Substitutions in a minibinder against a DUF1877 protein

The starting design is a 65-residue minibinder with two helices, and it has no reliably predicted position on its target, a DUF1877 domain-containing protein from Streptomycetaceae. Every structure and outcome here reflects a computed view of the interface, not a laboratory measurement.

Target sequence: MAVTQQLARISAQYLASCRQSADASPDADPLWDPPSADVLDLDWAPSLLERVCELGGLDDVHRHALRQALDGDTAIDLAFLNTHPHAIGPFGPDPTALSPAQVARVAELLGQIDFPALLAALPPDEAQAASLIGNGANKIVGGPKTYLVKHFNAMREFYRGASQRQLLVVLWWD

Starting design: GISPGKLERLLKRLAHFEKKERKIREYVRAEAENKEELPPEFVREARLVREKFRAFLRFFPRQLQ

Each variant carries substitutions in the binder and is compared with the template, the best design so far, from which it is made.

Should glutamate 45 to alanine with phenylalanine 59 to arginine be avoided, when neither second-helix residue has a clear partner? Yes, predicted binding drops. The binder's position stays uncertain, so contacts cannot explain why.

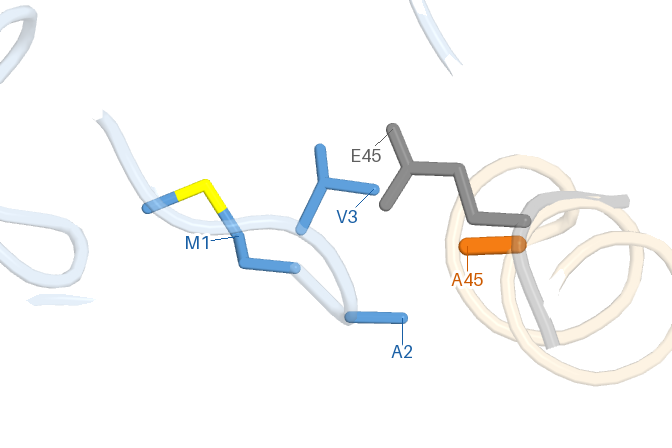
Glutamate 45 to alanine near target Met1, Ala2 and Val3, with the old side chain gray, the new one orange and target residues blue. Each close-up shows one of several predicted models, with close polar atoms joined by dashes; the text follows the consensus of the predictions, so the two can differ.

What would you expect from arginine 13 to leucine with lysine 20 to tyrosine, first-helix positions whose contacts are unknown? Binding is predicted to weaken. No dependable pose emerges, and the two effects cannot be separated.

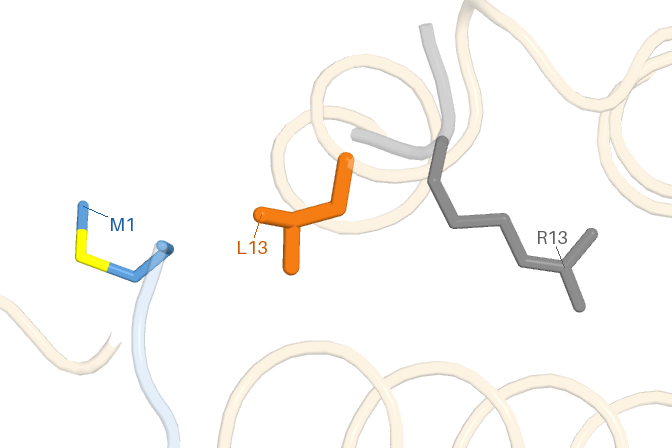
Arginine 13 to leucine with target Met1, the old binder laid onto the new pose.

Should asparagine 34 to glutamine, late in the still unplaced first helix, bind worse than the template? No, it should bind about the same. Gln34 only grazes the target's Lys139, and the template stays.

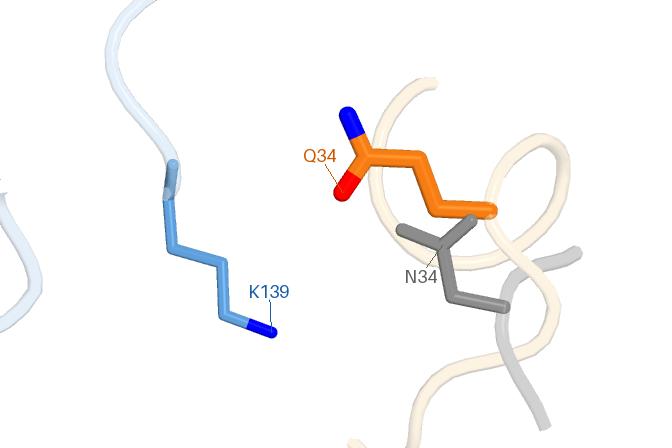
Asparagine 34 to glutamine beside target Lys139.

Is it best to avoid lysine 20 to glutamate with isoleucine 24 to glutamate, both without established contacts? Yes, modelled binding falls. The first helix becomes more acidic, but there is no trustworthy pose to interpret.

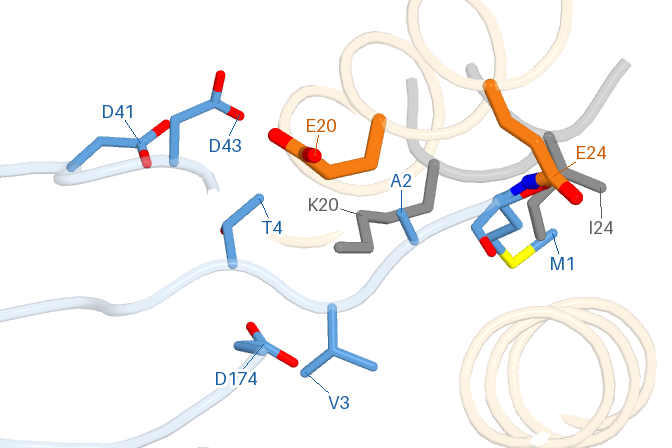
Lysine 20 and isoleucine 24 to glutamate near target Ala2, Asp41, Asp43 and Asp174.

What might lysine 20 to leucine do alone, with the lysine's partners still unknown? It greatly strengthens predicted binding, and this variant becomes the template. The binder now has a defined position, with Leu20 against the target's Phe91 and Asp174. A medium-sized hydrophobic side chain probably fits beside that aromatic ring better than a charged one.

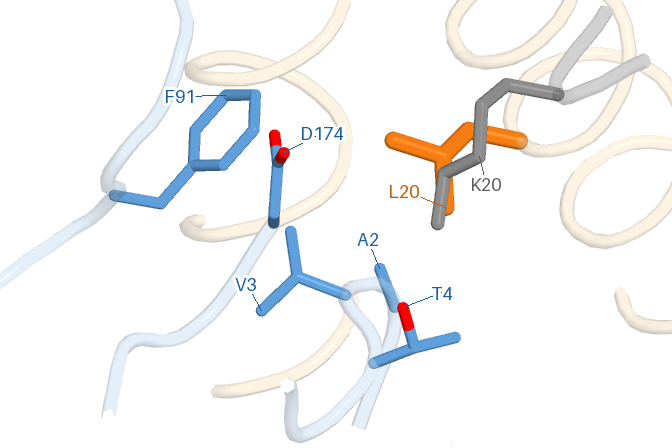
Lysine 20 to leucine near target Thr4, Phe91 and Asp174.

The binder's Phe17 and Val49, one on each helix, both rest on the target's Phe91. Should phenylalanine 17 to isoleucine with valine 49 to alanine bind worse? Yes, far worse in the prediction, and the pose becomes uncertain. The smaller side chains may leave gaps around the ring, though either could be responsible.

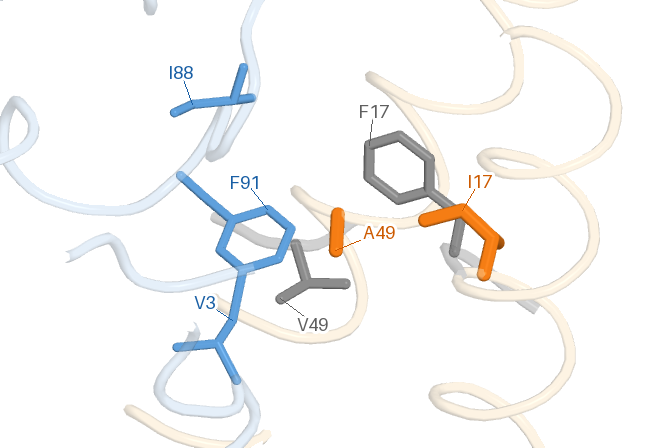
Phenylalanine 17 to isoleucine and valine 49 to alanine near target Val3, Ile88 and Phe91.

Should phenylalanine 59 to tyrosine be avoided, given that the ring leans on the target's Pro85? Not necessarily; it is computed to be neutral and is not kept. Tyr59 meets the same proline, so its hydroxyl seems to add little here.

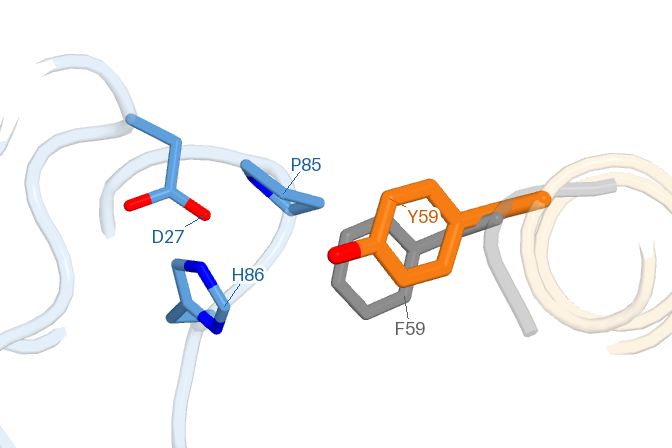
Phenylalanine 59 to tyrosine near target Asp27, Pro85 and His86.

The binder's Lys23, in the first helix, forms a salt bridge with the target's Asp43 and lies against its Trp44. What would you expect from lysine 23 to valine? Predicted binding weakens sharply, leaving no reliable pose. Valine lacks both the charge and the long carbon chain that probably let lysine serve these two partners.

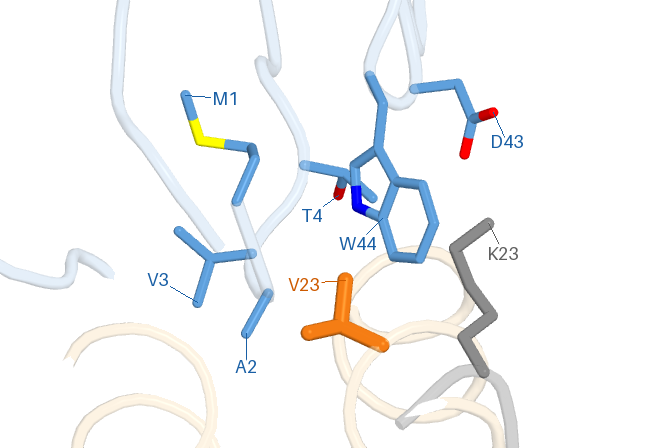
Lysine 23 to valine near target Asp43 and Trp44, the variant laid onto the template's pose.

The binder's Glu31, in the first helix, makes a salt bridge with target Lys139, while its Leu48, in the second, touches target Phe91. Should glutamate 31 to serine with leucine 48 to alanine bind worse? No, it is predicted to bind better, and both substitutions enter the template. The smaller residues only brush their old partners, but binder Lys23 now meets target Thr4, binder Tyr27 meets target Lys139, and binder Glu36 hydrogen-bonds to target Asn138. Trimming may let the neighbors settle closer, though neither substitution can be credited alone.

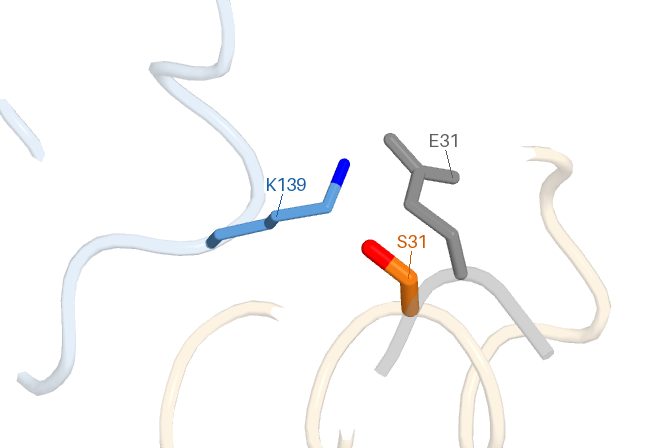
Glutamate 31 to serine beside target Lys139.

On the binder's first helix, Lys12 pairs with target Asp33, and Leu20 sits against target Phe91 and Asp174. Should lysine 12 to asparagine with leucine 20 to tyrosine be avoided? Yes, computed binding drops steeply and the placement becomes doubtful. A lost salt bridge, crowding by tyrosine, or both could account for it.

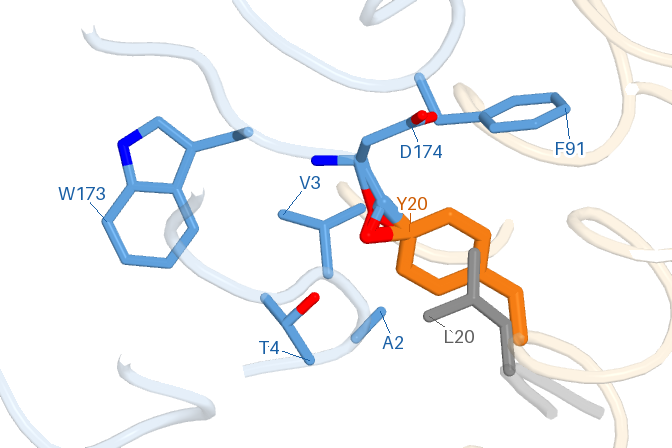
Leucine 20 to tyrosine near target Phe91, Trp173 and Asp174.

The binder's Glu45 nestles against target Met1 and Ala2, hydrogen-bonding to the latter's backbone. What would glutamate 45 to arginine do? It is expected to weaken binding greatly, and no clear pose remains. Arginine cannot replace a hydrogen-bond acceptor, and its positive charge may be unwelcome near the target's amino terminus.

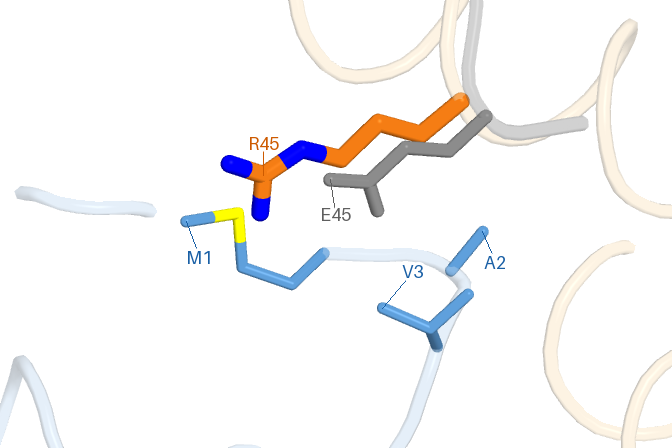
Glutamate 45 to arginine near target Met1, Ala2 and Val3.

Should glutamate 8 to arginine, at a first-helix position with no lasting target contact, bind worse? No, predicted binding is about the same, so the template stays. Arg8 gains a salt bridge to target Asp33, perhaps redundant because binder Lys12 already pairs with it in the template.

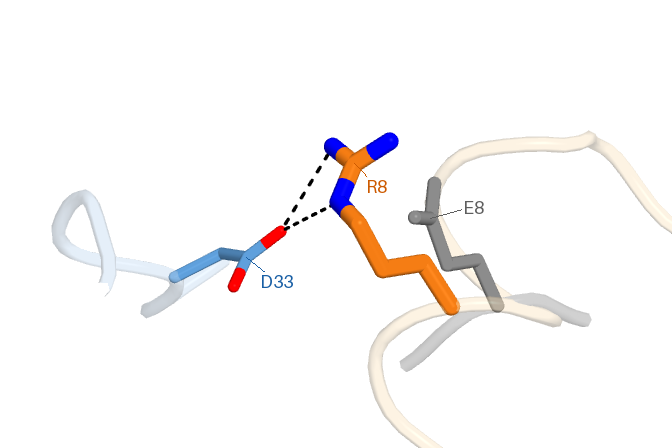
Glutamate 8 to arginine beside target Asp33.

On the binder's second helix, Val49 touches target Phe91, and Lys52 lies along target Pro90 and Phe91. Should valine 49 to phenylalanine with lysine 52 to arginine be avoided? Yes, modelled binding declines. Both keep their partners, and Arg52 adds a hydrogen bond to the target's Pro90 backbone, but binder Leu20 loses target Asp174 and binder Lys23 loses target Thr4. The extra bulk may lever the first helix away.

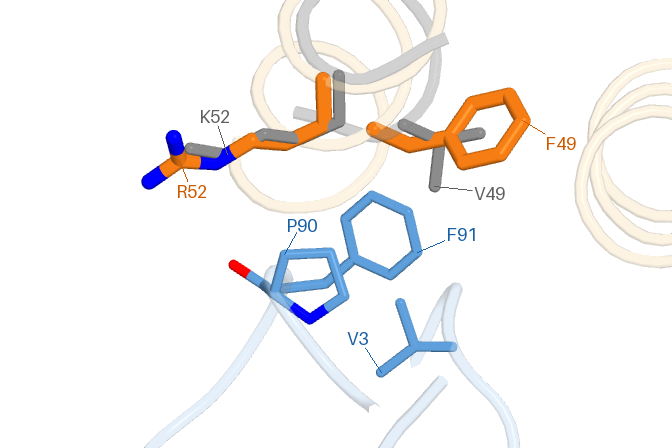
Valine 49 to phenylalanine and lysine 52 to arginine near target Val3, Pro90 and Phe91.

What do you expect from phenylalanine 42 to isoleucine, replacing a second-helix ring that covers target Ala2? Predicted binding is much weaker. Ile42 touches target Met1 instead, suggesting that a smaller, branched side chain cannot fill the ring's place.

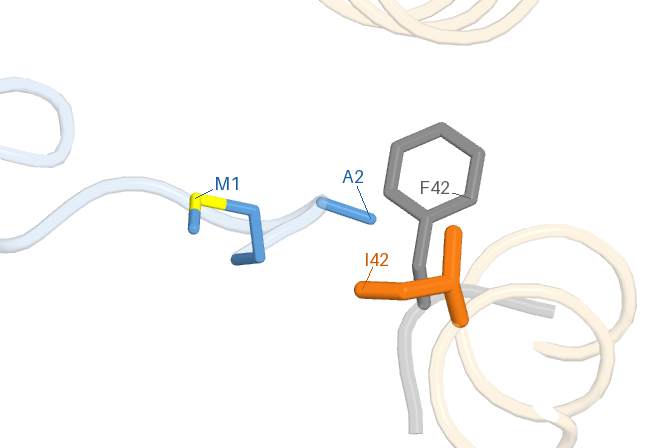
Phenylalanine 42 to isoleucine near target Met1 and Ala2.

The binder's Ile24 touches target Ala2, while its Glu45 holds both Met1 and Ala2 of the target. Should isoleucine 24 to aspartate with glutamate 45 to tyrosine bind worse? Yes, it is predicted to bind far worse. Asp24 hydrogen-bonds to the backbone of those two target residues, and Tyr45 moves to target Pro93 and Trp173. Binder Phe59 gains target His86, but binder Val49 loses target Phe91. The binder seems to shift, with the new contacts failing to compensate.

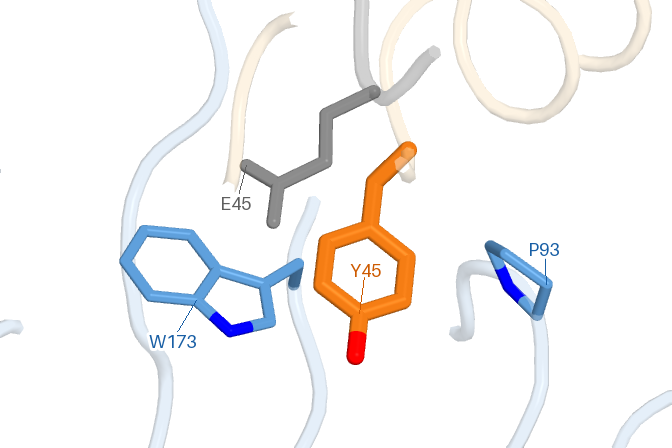
Glutamate 45 to tyrosine near target Pro93 and Trp173, the old binder laid onto the new pose.

On the binder's first helix, Arg13 forms a salt bridge with target Asp174, and Tyr27 rests on target Trp44 and Lys139. Should arginine 13 to tyrosine with tyrosine 27 to serine be avoided? Yes, computed binding falls heavily, with no settled pose. Losing the charge pair, the aromatic packing or both is the likely cause.

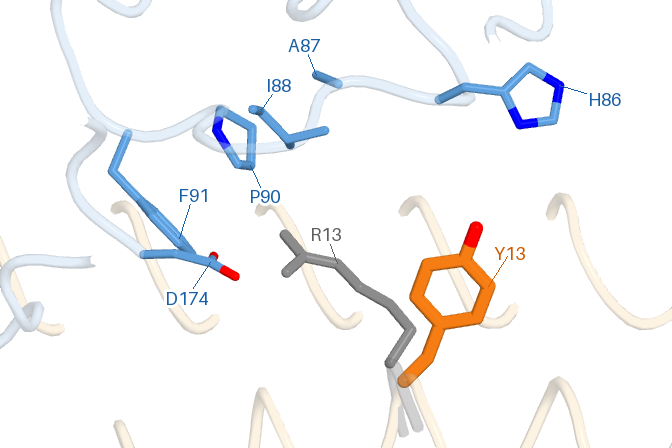
Arginine 13 to tyrosine near target Ile88, Phe91 and Asp174, the variant laid onto the template's pose.

The binder's Asn34 hardly reaches target Asn138 and Lys139, and its Phe59 leans on target Pro85. What would asparagine 34 to glutamine with phenylalanine 59 to tyrosine do? The pair strengthens predicted binding and is kept. Gln34 hydrogen-bonds to the backbone and side chain of target Asn138, probably helped by its extra length, while Tyr59 lies against target His86. Each was neutral alone on an earlier template, so the gain may depend on their pairing or on the substitutions kept since.

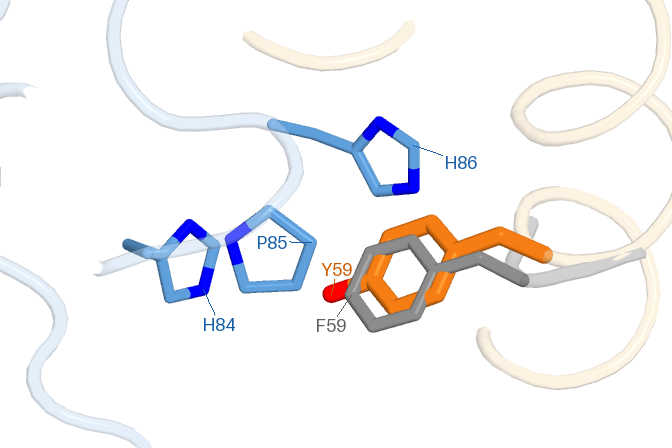
Phenylalanine 59 to tyrosine near target His84, Pro85 and His86.

This variant ranks best overall, with a confidently modelled interface and far better predicted binding than the start. It carries Leu20, Ser31, Gln34, Ala48 and Tyr59.

Final design: GISPGKLERLLKRLAHFEKLERKIREYVRASAEQKEELPPEFVREARAVREKFRAFLRYFPRQLQ

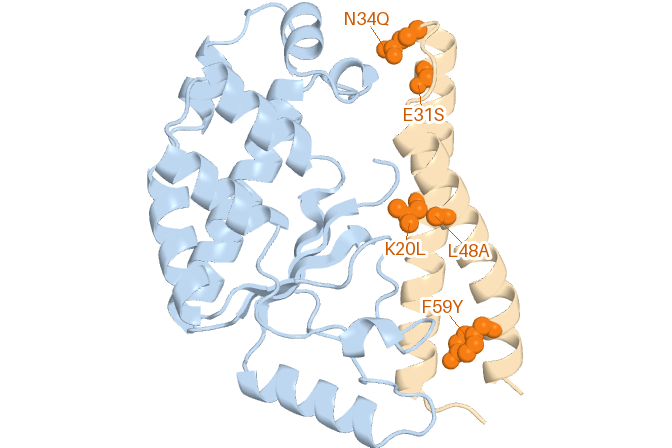
The final complex, with the target pale blue, the binder pale orange and side chains that differ from the start as orange spheres.

The predictions favor a binder with moderately sized hydrophobic side chains near the target's Phe91 and Asp174, notably Leu20 and Val49. They also favor positive charges along the first helix, where binder Arg9, Lys12, Arg13, Lys19 and Lys23 pair with target Asp29, Asp33, Asp174, Asp41 and Asp43, respectively. Of these, only Lys23 is tested alone. Around the target's amino terminus, they favor the binder's aromatic Phe42 and acidic Glu45, alongside hydrophobic Ile24.

At the edges, the preferred binder offers Tyr27 to target Trp44 and Lys139, polar Gln34 and Glu36 to target Asn138, and Tyr59 to target His86, with small residues at positions 31 and 48 taken together. The predictions argue against a short, uncharged residue at binder position 23, losing the ring at 42, reversing the charge at 45, and jointly shrinking 17 and 49 or enlarging 49 and 52.